The target is a REP-associated tyrosine transposase from Gracilimonas, one of a family of enzymes that use a catalytic tyrosine to process single-stranded DNA. Everything below, structures and outcomes alike, was computed, and no experiment stands behind it.

Target sequence: MGRSRYKILDESYPYFITSSIVGGYSLFKEKRFINVIIDGLNFLSRERNISIYAYVIMPNHLHFISQGRNLSKYVSSFKSFAARQSIDKLKEEENEFWLDRLKEARVNTKIDREYQLWTEGFHPKQIFSSKVMEQKINYIHYNPVTAGLVEKESDWLYSSYGDYYGNSTRFVDIERYRG

Starting binder, a 69-residue minibinder: MSEEERKSIRKILFILIFDSIELYKDVNNTDEPVDFDDVDTSGLSSKSKIIFSIINILFSIFFFLFRND

Predicted complex (target, then binder):
């Protein structure tokens, strides 16, 4: 267990959060696992008063910018929920390919679990200014283009780009950042 | 069961699952994610074992009722 230099120390600020699937596996290419993420983020927004300013669901990781009280605990709970739901879906499908990968990718120091979805660690990055906030929002929206998945941001459905610059997909309840 | 009743039950189970996970983290003074899969809980305190069992029951009920969502 390491000491985190990136824990949420001041909840009055927004935080840039990344959560990555072990082994770089692209589980979030499939809608049923994307829906687990969407449902979890909306629970934070609707039931835990967490503002979500931007997000992108990439095939093997998630970025979002959020703010609220108890953010560290609620994000941790969201990750636990998403991991268990995803593993349960794989088990019901008897998807031994992915289950074997998640079992093999488990950090060997975690003998108290059979599977692991998320890479270890929690490294939220505090956003101190509106300039940095705008830069991080732009990064989040452009990530699918940088990754070569689409030619422009508007072509990636699983992001908040449309909420800012077009037609919202209405997958996740977004609080648009206005400076 | 009506669609509105189904939506209400889903929301209640969602809340109970998250409440239970948050309680587990409070009791264990941790912000680390826990996957709550099929694990050996023999090293946990009695309180932590009870909460872990409740979480697993709630996930099982949620999955059974909403597995096609």
């Amino acid at each position: 267990m390491g000491r985190s230099r990136y824990k949420i120390l001041d909840e009055s600020y927004p935080y840039f959060i990344t959560s990555s699937i072990v082994g770089g596996y692209s589980l979030f290419k499939e809608k049923r696992f994307i829906n687990v993420i969407i449902d979890g983020l909306n629970f934070l927004s609707r039931e835990r008063n967490i503002s979500i300013y931007a997000y992108v669901i990439m095939p093997n990781h998630l970025h979002f910018i959020s703010q609220g009280r108890n953010l560290s605990k609620y994000v941790s709970s969201f990750k636990s929920f998403a991991a268990r739901q995803s593993i349960d879906k794989l088990k019901e499908e008897e998807n031994e390919f992915w289950l074997d990968r998640l079992k093999e990718a488990r950090v060997n120091t975690k003998i108290d679990r059979e599977y692991q979805l998320w890479t270890e660690g929690f490294h939220p990055k505090q956003i101190f200014s509106s300039k940095v906030m705008e830069q991080k929002i732009n990064y989040i929206h452009y990530n699918p283009v940088t990754a070569g998945l689409v030619e422009k941001e508007s072509d990636w459905l699983y992001s908040s780009y449309g909420d800012y610059y077009g037609n919202s997909t209405r997958f996740v309840d977004i609080e648009r950042y206005r400076g | 069961m009506s669609e509105e009743e189904r939506k209400s039950i889903r929301k209640i189970l969602f809340i109970l699952i998250f409440d239970s996970i948050e309680l587990y983290k409070d009791v264990n003074n941790t912000d680390e994610p826990v996957d709550f899969d099929d694990v050996d809980t023999s090293g946990l305190s009695s309180k932590s074992k009870i909460i872990f069992s409740i979480i697993n029951i709630l996930f099982s009920i949620f999955f059974f009722l909403f597995r096609n969502d």

The site on the target is a patch of helices with a loop along one edge. Phe43 and Phe81 form its greasy center, Ser72, Ser76, Ser77 and Ser80 line a small, mildly polar stretch, and charged residues surround both: Asp39, Glu47, Arg48, Lys73, Arg84, Asp88, Lys91 and Glu92. The loop contributes Asp112 to Leu117.

The starting binder met this patch with three segments. Its first helix placed Phe14, Ile15, Ile17, Phe18 and Ile21 on or near the two target phenylalanines, flanked by charged residues such as Arg10, Lys11, Asp19, Glu22 and Asp26, which paired with target charges. Its loop from Asp31 to Val39 ran past the target's serines and loop, and its second helix added Asn56, Phe59, Phe62 and Phe63. In each round, mutations were made to the parent sequence, the best design so far, and they were kept only if the result ranked above it.

The first round combined I15V and D31R, and the pair was predicted to be tolerated, leaving the parent sequence as it was. Val15 still touched the target's Phe43. At position 31, the aspartate's side-chain hydrogen bond to target Ser72 was lost, while the new arginine lay against target Tyr6 and Lys73. The binder's backbone kept its hydrogen bond to Ser76, which may be part of why so large a change in charge cost so little.

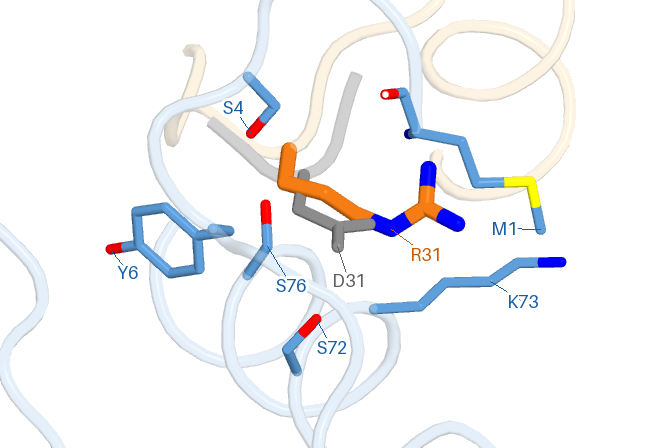
Close-up of D31R, with the old side chain in gray, the new one in orange and target residues including Ser72, Lys73 and Ser76 in blue. The close-ups each come from a single predicted structure, whose polar contacts are dashed; only those that persist from model to model count as bonds in the text.

Next came F14V with F59D, a pair predicted to be damaging, so the parent sequence stayed. Val14 still reached target Asp39, Phe43 and Phe81. Phe59 had rested on Phe81 and Arg84; Asp59 gave up Phe81 for a salt bridge with Arg84 and a hydrogen bond to Gln85, and it sat close to the like-charged Asp88. Placing a charge where an aromatic ring had met Phe81 is a plausible cause, though the round does not separate the two mutations.

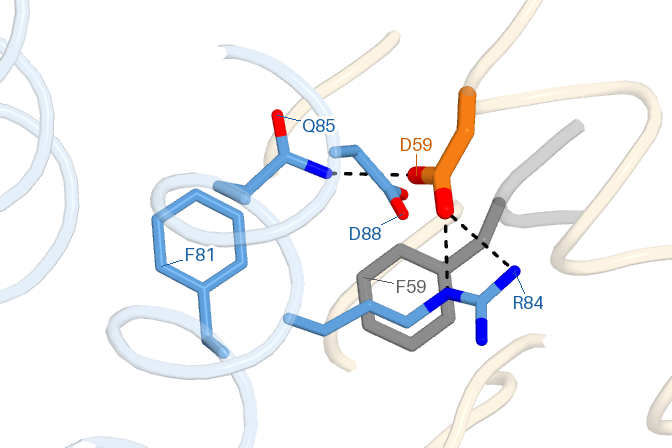
Close-up of F59D, with target residues Phe81, Arg84, Gln85 and Asp88.

D38T was then tried alone and was tolerated in silico, ranking level with the unchanged parent. Asp38 had formed a salt bridge with target Lys91 while lying near the like-charged Glu114. Thr38 lost both and settled against Asp112 and Arg113 instead. Losing an attraction and a repulsion together may have roughly balanced out.

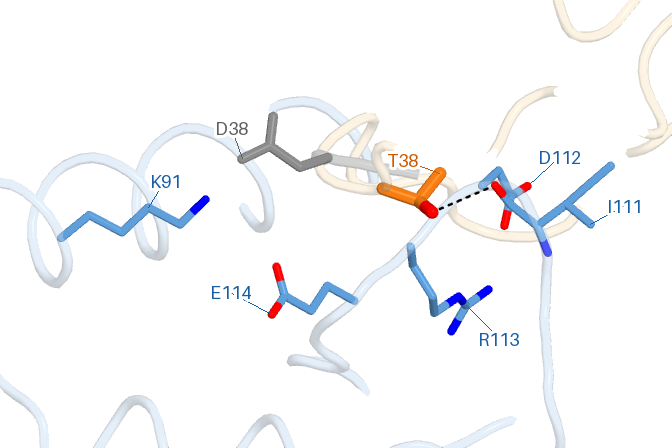
Close-up of D38T, with target residues including Lys91, Asp112, Arg113 and Glu114.

The fourth round paired F18V with P33Y. It too was predicted to be tolerated, and the parent sequence did not change. Val18 kept only Phe43 of the four target residues that Phe18 had touched, losing Ser77, Phe78 and Phe81. Tyr33 kept the proline's contact with Lys79 and added Trp118, both by packing and by a side-chain hydrogen bond to its backbone. The larger residue in the loop may have made up for the smaller one in the helix.

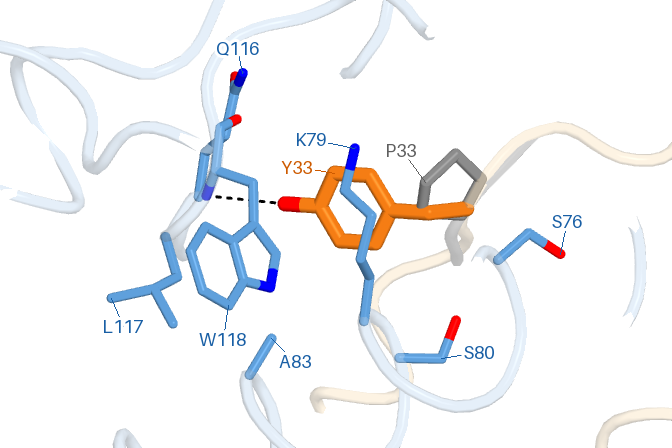
Close-up of P33Y, with target residues including Lys79 and Trp118.

V39W and F59Y, made together, underperformed the parent sequence in silico and were dropped. Trp39 still packed on target Arg113 but no longer on Asp112, while Tyr59 kept both of the phenylalanine's partners, Phe81 and Arg84. These contacts do not account for the drop, nor do they show which mutation caused it.

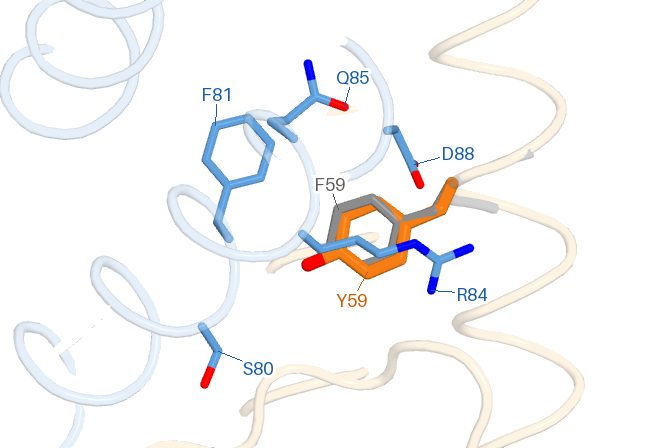
Close-up of F59Y, with target residues including Phe81, Arg84 and Gln85.

F18L followed as a single mutation and was predicted to be tolerated; the parent sequence was kept. Leu18 held on to target Phe43, Ser77 and Phe81, losing only Phe78. Leucine is smaller than phenylalanine but just as greasy, which probably suffices against this part of the patch.

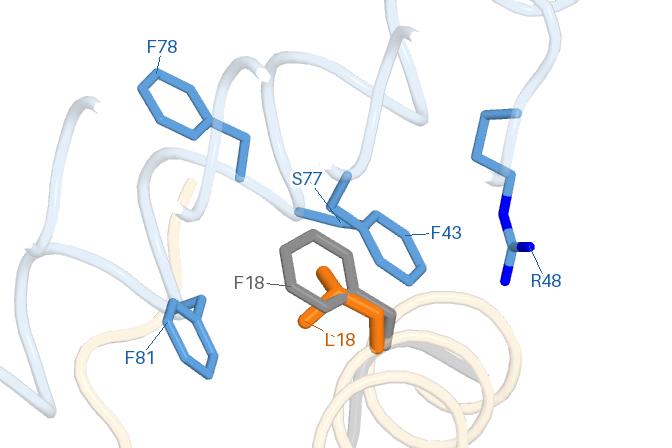
Close-up of F18L, with target residues including Phe43, Ser77, Phe78 and Phe81.

In the round with I15M and I17L, the computed ranking again came out about even, and the parent sequence stood. Met15 kept Phe43 and also reached target Glu47, and Leu17 stayed on Phe81. Both swaps exchange one nonpolar side chain for another of similar bulk, which fits the neutral result.

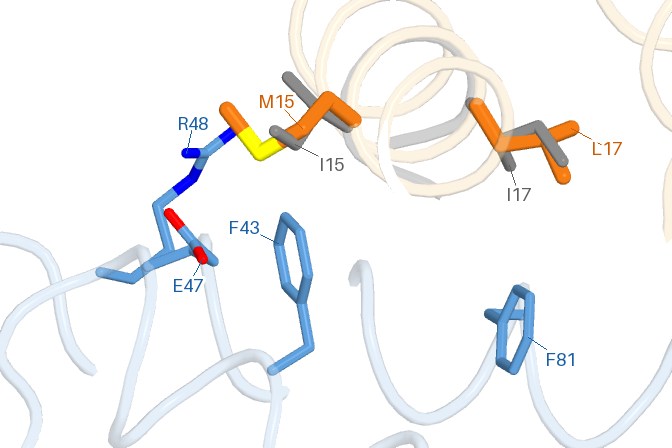
Close-up of I15M and I17L, with target residues Phe43, Glu47, Arg48 and Phe81.

P33D and N56Q, tested together, were also tolerated in silico, with no change of parent. Asp33 replaced the proline's packing on target Lys79 with a salt bridge, and its backbone formed a hydrogen bond to Arg113, but it also came near the like-charged Glu120. Gln56 preserved the asparagine's hydrogen bond to Arg84. The mix of favorable and unfavorable charges around position 33 may explain why nothing was gained.

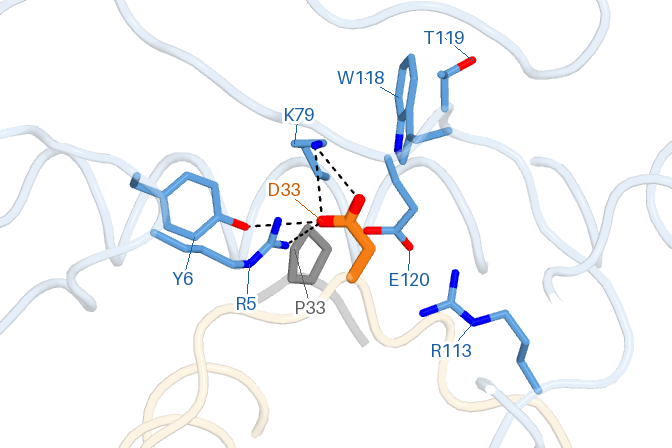
Close-up of P33D, with target residues including Lys79, Arg113 and Glu120.

F14V returned in the ninth round, this time with F63Y, and the pair was predicted to be tolerated; the parent sequence remained in place. Val14 kept Phe43 and Phe81 but lost Asp39. Tyr63 stayed against target Asp88 and Glu92, let go of Lys89 and gained a hydrogen bond to Glu92. Since valine at 14 was acceptable here, suspicion for the earlier loss leans toward F59D, without proving it.

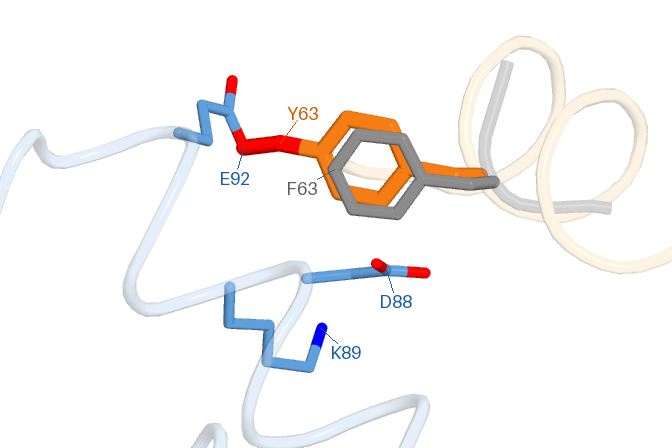
Close-up of F63Y, with target residues Asp88, Lys89 and Glu92.

K25L, made alone, was predicted to be strongly advantageous: it far outperformed the parent sequence and became the new parent. Lys25 had packed on target Ser76 and Ser77 and formed a hydrogen bond to Ser76. Leu25 gave up that bond but kept the packing. The lysine's charge had no opposite partner among its contacts, so a nonpolar side chain may simply suit this close packing better. The binder's loop shifted as well, with Asp35 gaining a salt bridge to target Lys110 and a backbone hydrogen bond to Arg113, which may also have contributed.

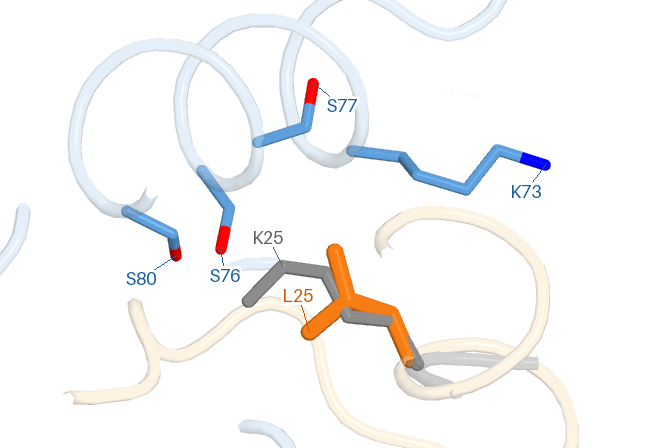
Close-up of K25L, with target residues Lys73, Ser76, Ser77 and Ser80.

On this new parent, I21L and P33D were made together and were predicted to be severely damaging, so neither was kept. Leu21 touched the same target residues as Ile21 had: Ser77, Ser80 and Phe81. Asp33 again formed a salt bridge with Lys79, and its backbone bonded to Ser76. Elsewhere, Asp35 lost its bonds to Lys110 and Arg113. The contacts at the two mutated positions do not explain so large a fall. P33D had been tolerated beside N56Q, which casts some suspicion on I21L, but the parent was different then.

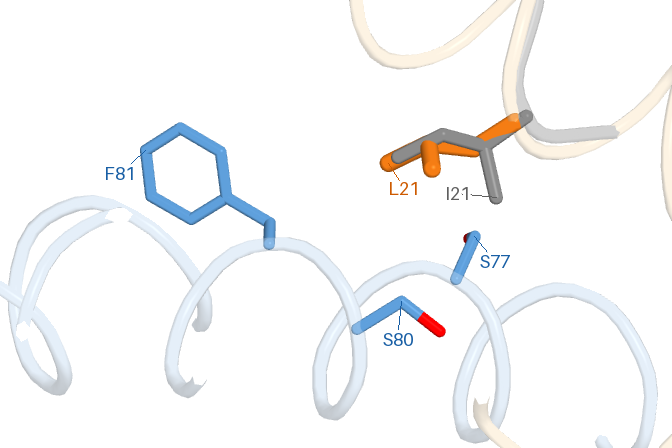
Close-up of I21L, with target residues Ser77, Ser80 and Phe81.

D31L with D37N was tolerated in silico, and the parent with Leu25 carried on. Leu31 lost the aspartate's hydrogen bond to target Ser72 but still packed on Ser72 and Lys73, and its backbone stayed bonded to Ser76. Asp37 had made a side-chain hydrogen bond to the backbone of Glu114; Asn37 kept that and added one to the backbone of Tyr115. Asp35 lost its bonds to Lys110 and Arg113 here too, and the extra bonds from Asn37 may have offset this.

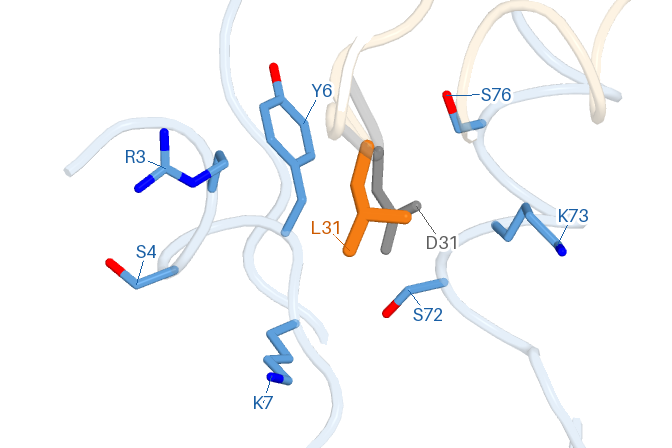
Close-up of D31L, with target residues including Ser72, Lys73 and Ser76.

The pair R10K and R67K gave another even result in the predictions, and the parent sequence was retained. Lys10 lost the arginine's salt bridge with target Asp39 and found no lasting contact. Lys67 kept the salt bridge with Glu92 but not the arginine's packing against it. The preserved positive charge at 67 may have helped, and the bridge at position 10 seems to have carried little weight.

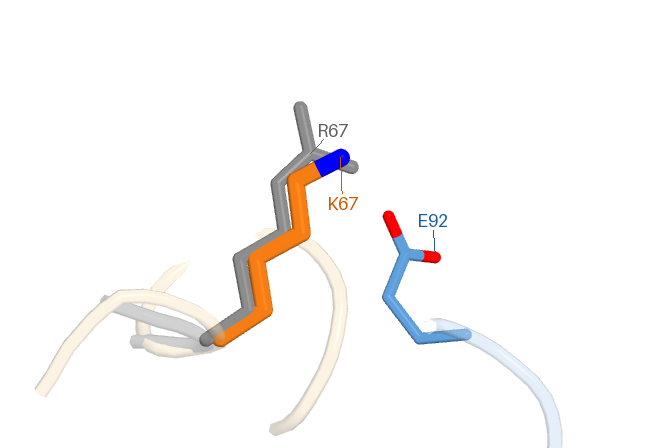
Close-up of R67K, with target residue Glu92.

L25I, a lone mutation, was predicted to be damaging, and Leu25 stayed in the parent sequence. Ile25 still packed on target Ser76 and Ser77 and even added Lys73, so a count of neighbors does not explain the loss. Isoleucine is as greasy as leucine but branches closer to the backbone, so the difference may be one of shape.

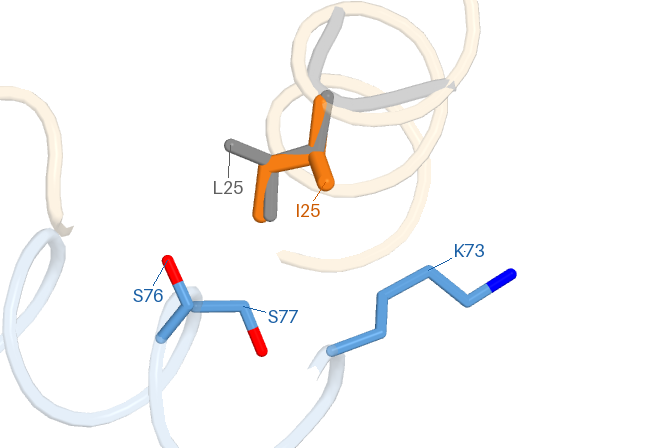
Close-up of L25I, with target residues Lys73, Ser76 and Ser77.

F14I was predicted to be tolerated, matching the parent sequence without replacing it. Ile14 kept target Phe43 and Phe81 and lost only Asp39. Like valine at this position, it held the greasy contacts, which are probably what matter most there.

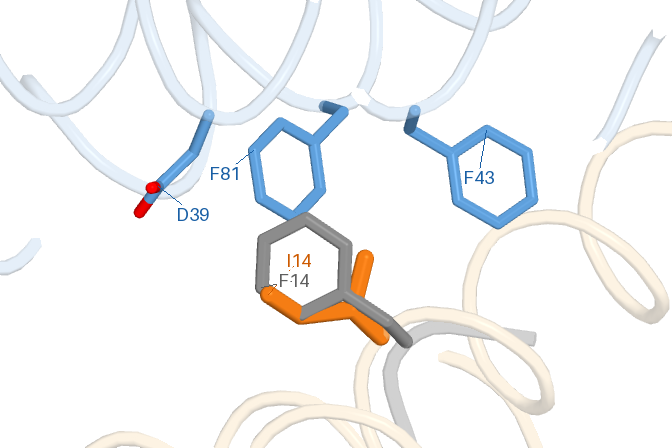
Close-up of F14I, with target residues Asp39, Phe43 and Phe81.

T30Q underperformed in silico and was not carried forward. Thr30 had made only a slight contact with target Gly2, and Gln30 made none that lasted. The visible change was next door, where Asp31 lost its hydrogen bond to Ser72 and its packing on Ser72 and Lys73. Disturbing that neighbor may have hurt, although D31R also lost the Ser72 bond and was tolerated, so the explanation is uncertain.

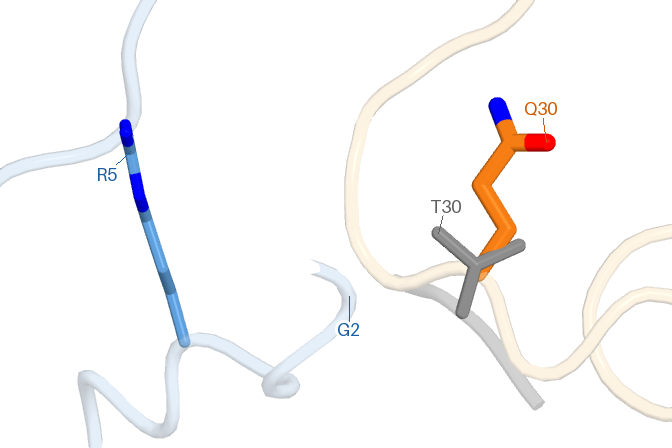
Close-up of T30Q, with target residues Gly2 and Arg5.

F18Y and L25N were then made together and were predicted to be damaging; the parent sequence was unchanged. Tyr18 kept all four of the phenylalanine's target contacts: Phe43, Ser77, Phe78 and Phe81. Asn25, by contrast, touched Ser76 and Ser77 only weakly. A shorter, polar side chain probably fills that spot poorly, but the pairing leaves the share of F18Y unknown.

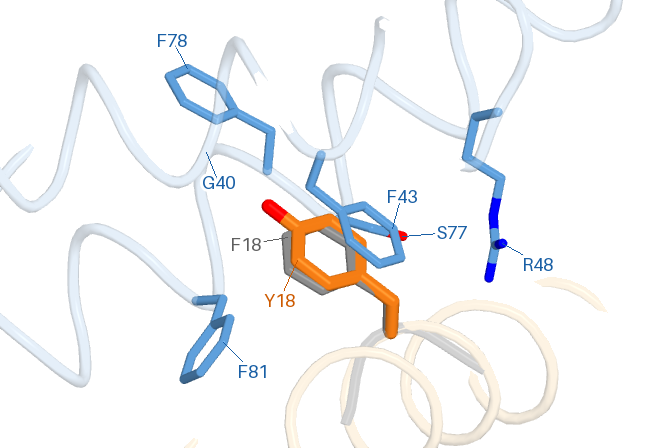
Close-up of F18Y, with target residues including Phe43, Ser77, Phe78 and Phe81.

F14M with F63N was predicted to be advantageous, plainly outperforming the parent sequence and taking its place. Met14 kept contact with target Asp39, Phe43 and Phe81. Asn63 exchanged the phenylalanine's packing on Asp88, Lys89 and Glu92 for hydrogen bonds to Gln85 and Asp88. A polar side chain may suit those polar surroundings better, but since the two mutations came together, neither can claim the gain.

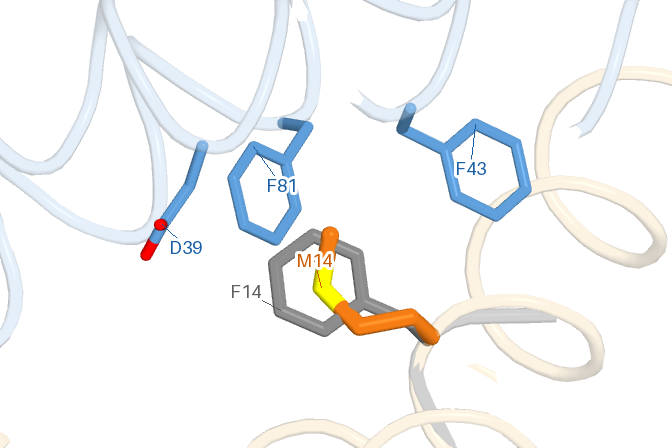
Close-up of F14M, with target residues Asp39, Phe43 and Phe81.

That design was the best of the run. It carries F14M, K25L and F63N, and it is predicted to be far better than the starting binder.

Final binder: MSEEERKSIRKILMILIFDSIELYLDVNNTDEPVDFDDVDTSGLSSKSKIIFSIINILFSIFNFLFRND

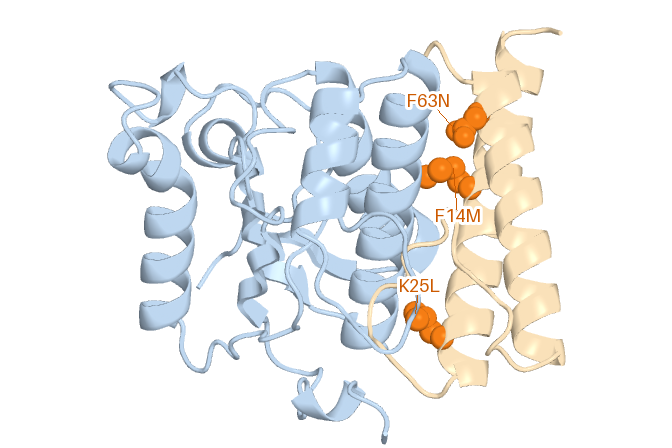
The whole final complex, with the target in pale blue, the binder in pale orange and the side chains that differ from the start as orange spheres.

What the predictions favor for this target is, first, a greasy face on the binder's first helix. Position 25, against Ser76 and Ser77, is the clearest case: leucine was far better than lysine, isoleucine was worse than leucine, and asparagine appeared in a losing pair. Position 14, facing Phe43 and Phe81, wants a nonpolar side chain but is flexible about which one; isoleucine matched phenylalanine, and methionine was part of a winning pair. Position 18 accepted leucine, and position 15 accepted valine and methionine within pairs. Ile21 is best left alone, since its one replacement, leucine, was in the pair that fell furthest.

On the second helix, Phe59 looks worth keeping against Phe81 and Arg84, because both the aspartate and the tyrosine there came in losing pairs, though neither was tested alone. Position 63, among polar and charged target residues, seems open to side chains that can form hydrogen bonds.

The loop is more forgiving. Positions 31, 37 and 38 took changes in charge without a predicted penalty, with the backbone bond from position 31 to Ser76 surviving each change there. Thr30 should stay, even though it hardly touches the target, and tryptophan at 39 is doubtful. The salt bridges from Lys11, Asp19, Glu22 and Asp26 were never tested by mutation; they suit the charges opposite them, but their worth remains an assumption. The main things to avoid are polar replacements on the greasy face, and the belief that keeping the same contacts guarantees the same result.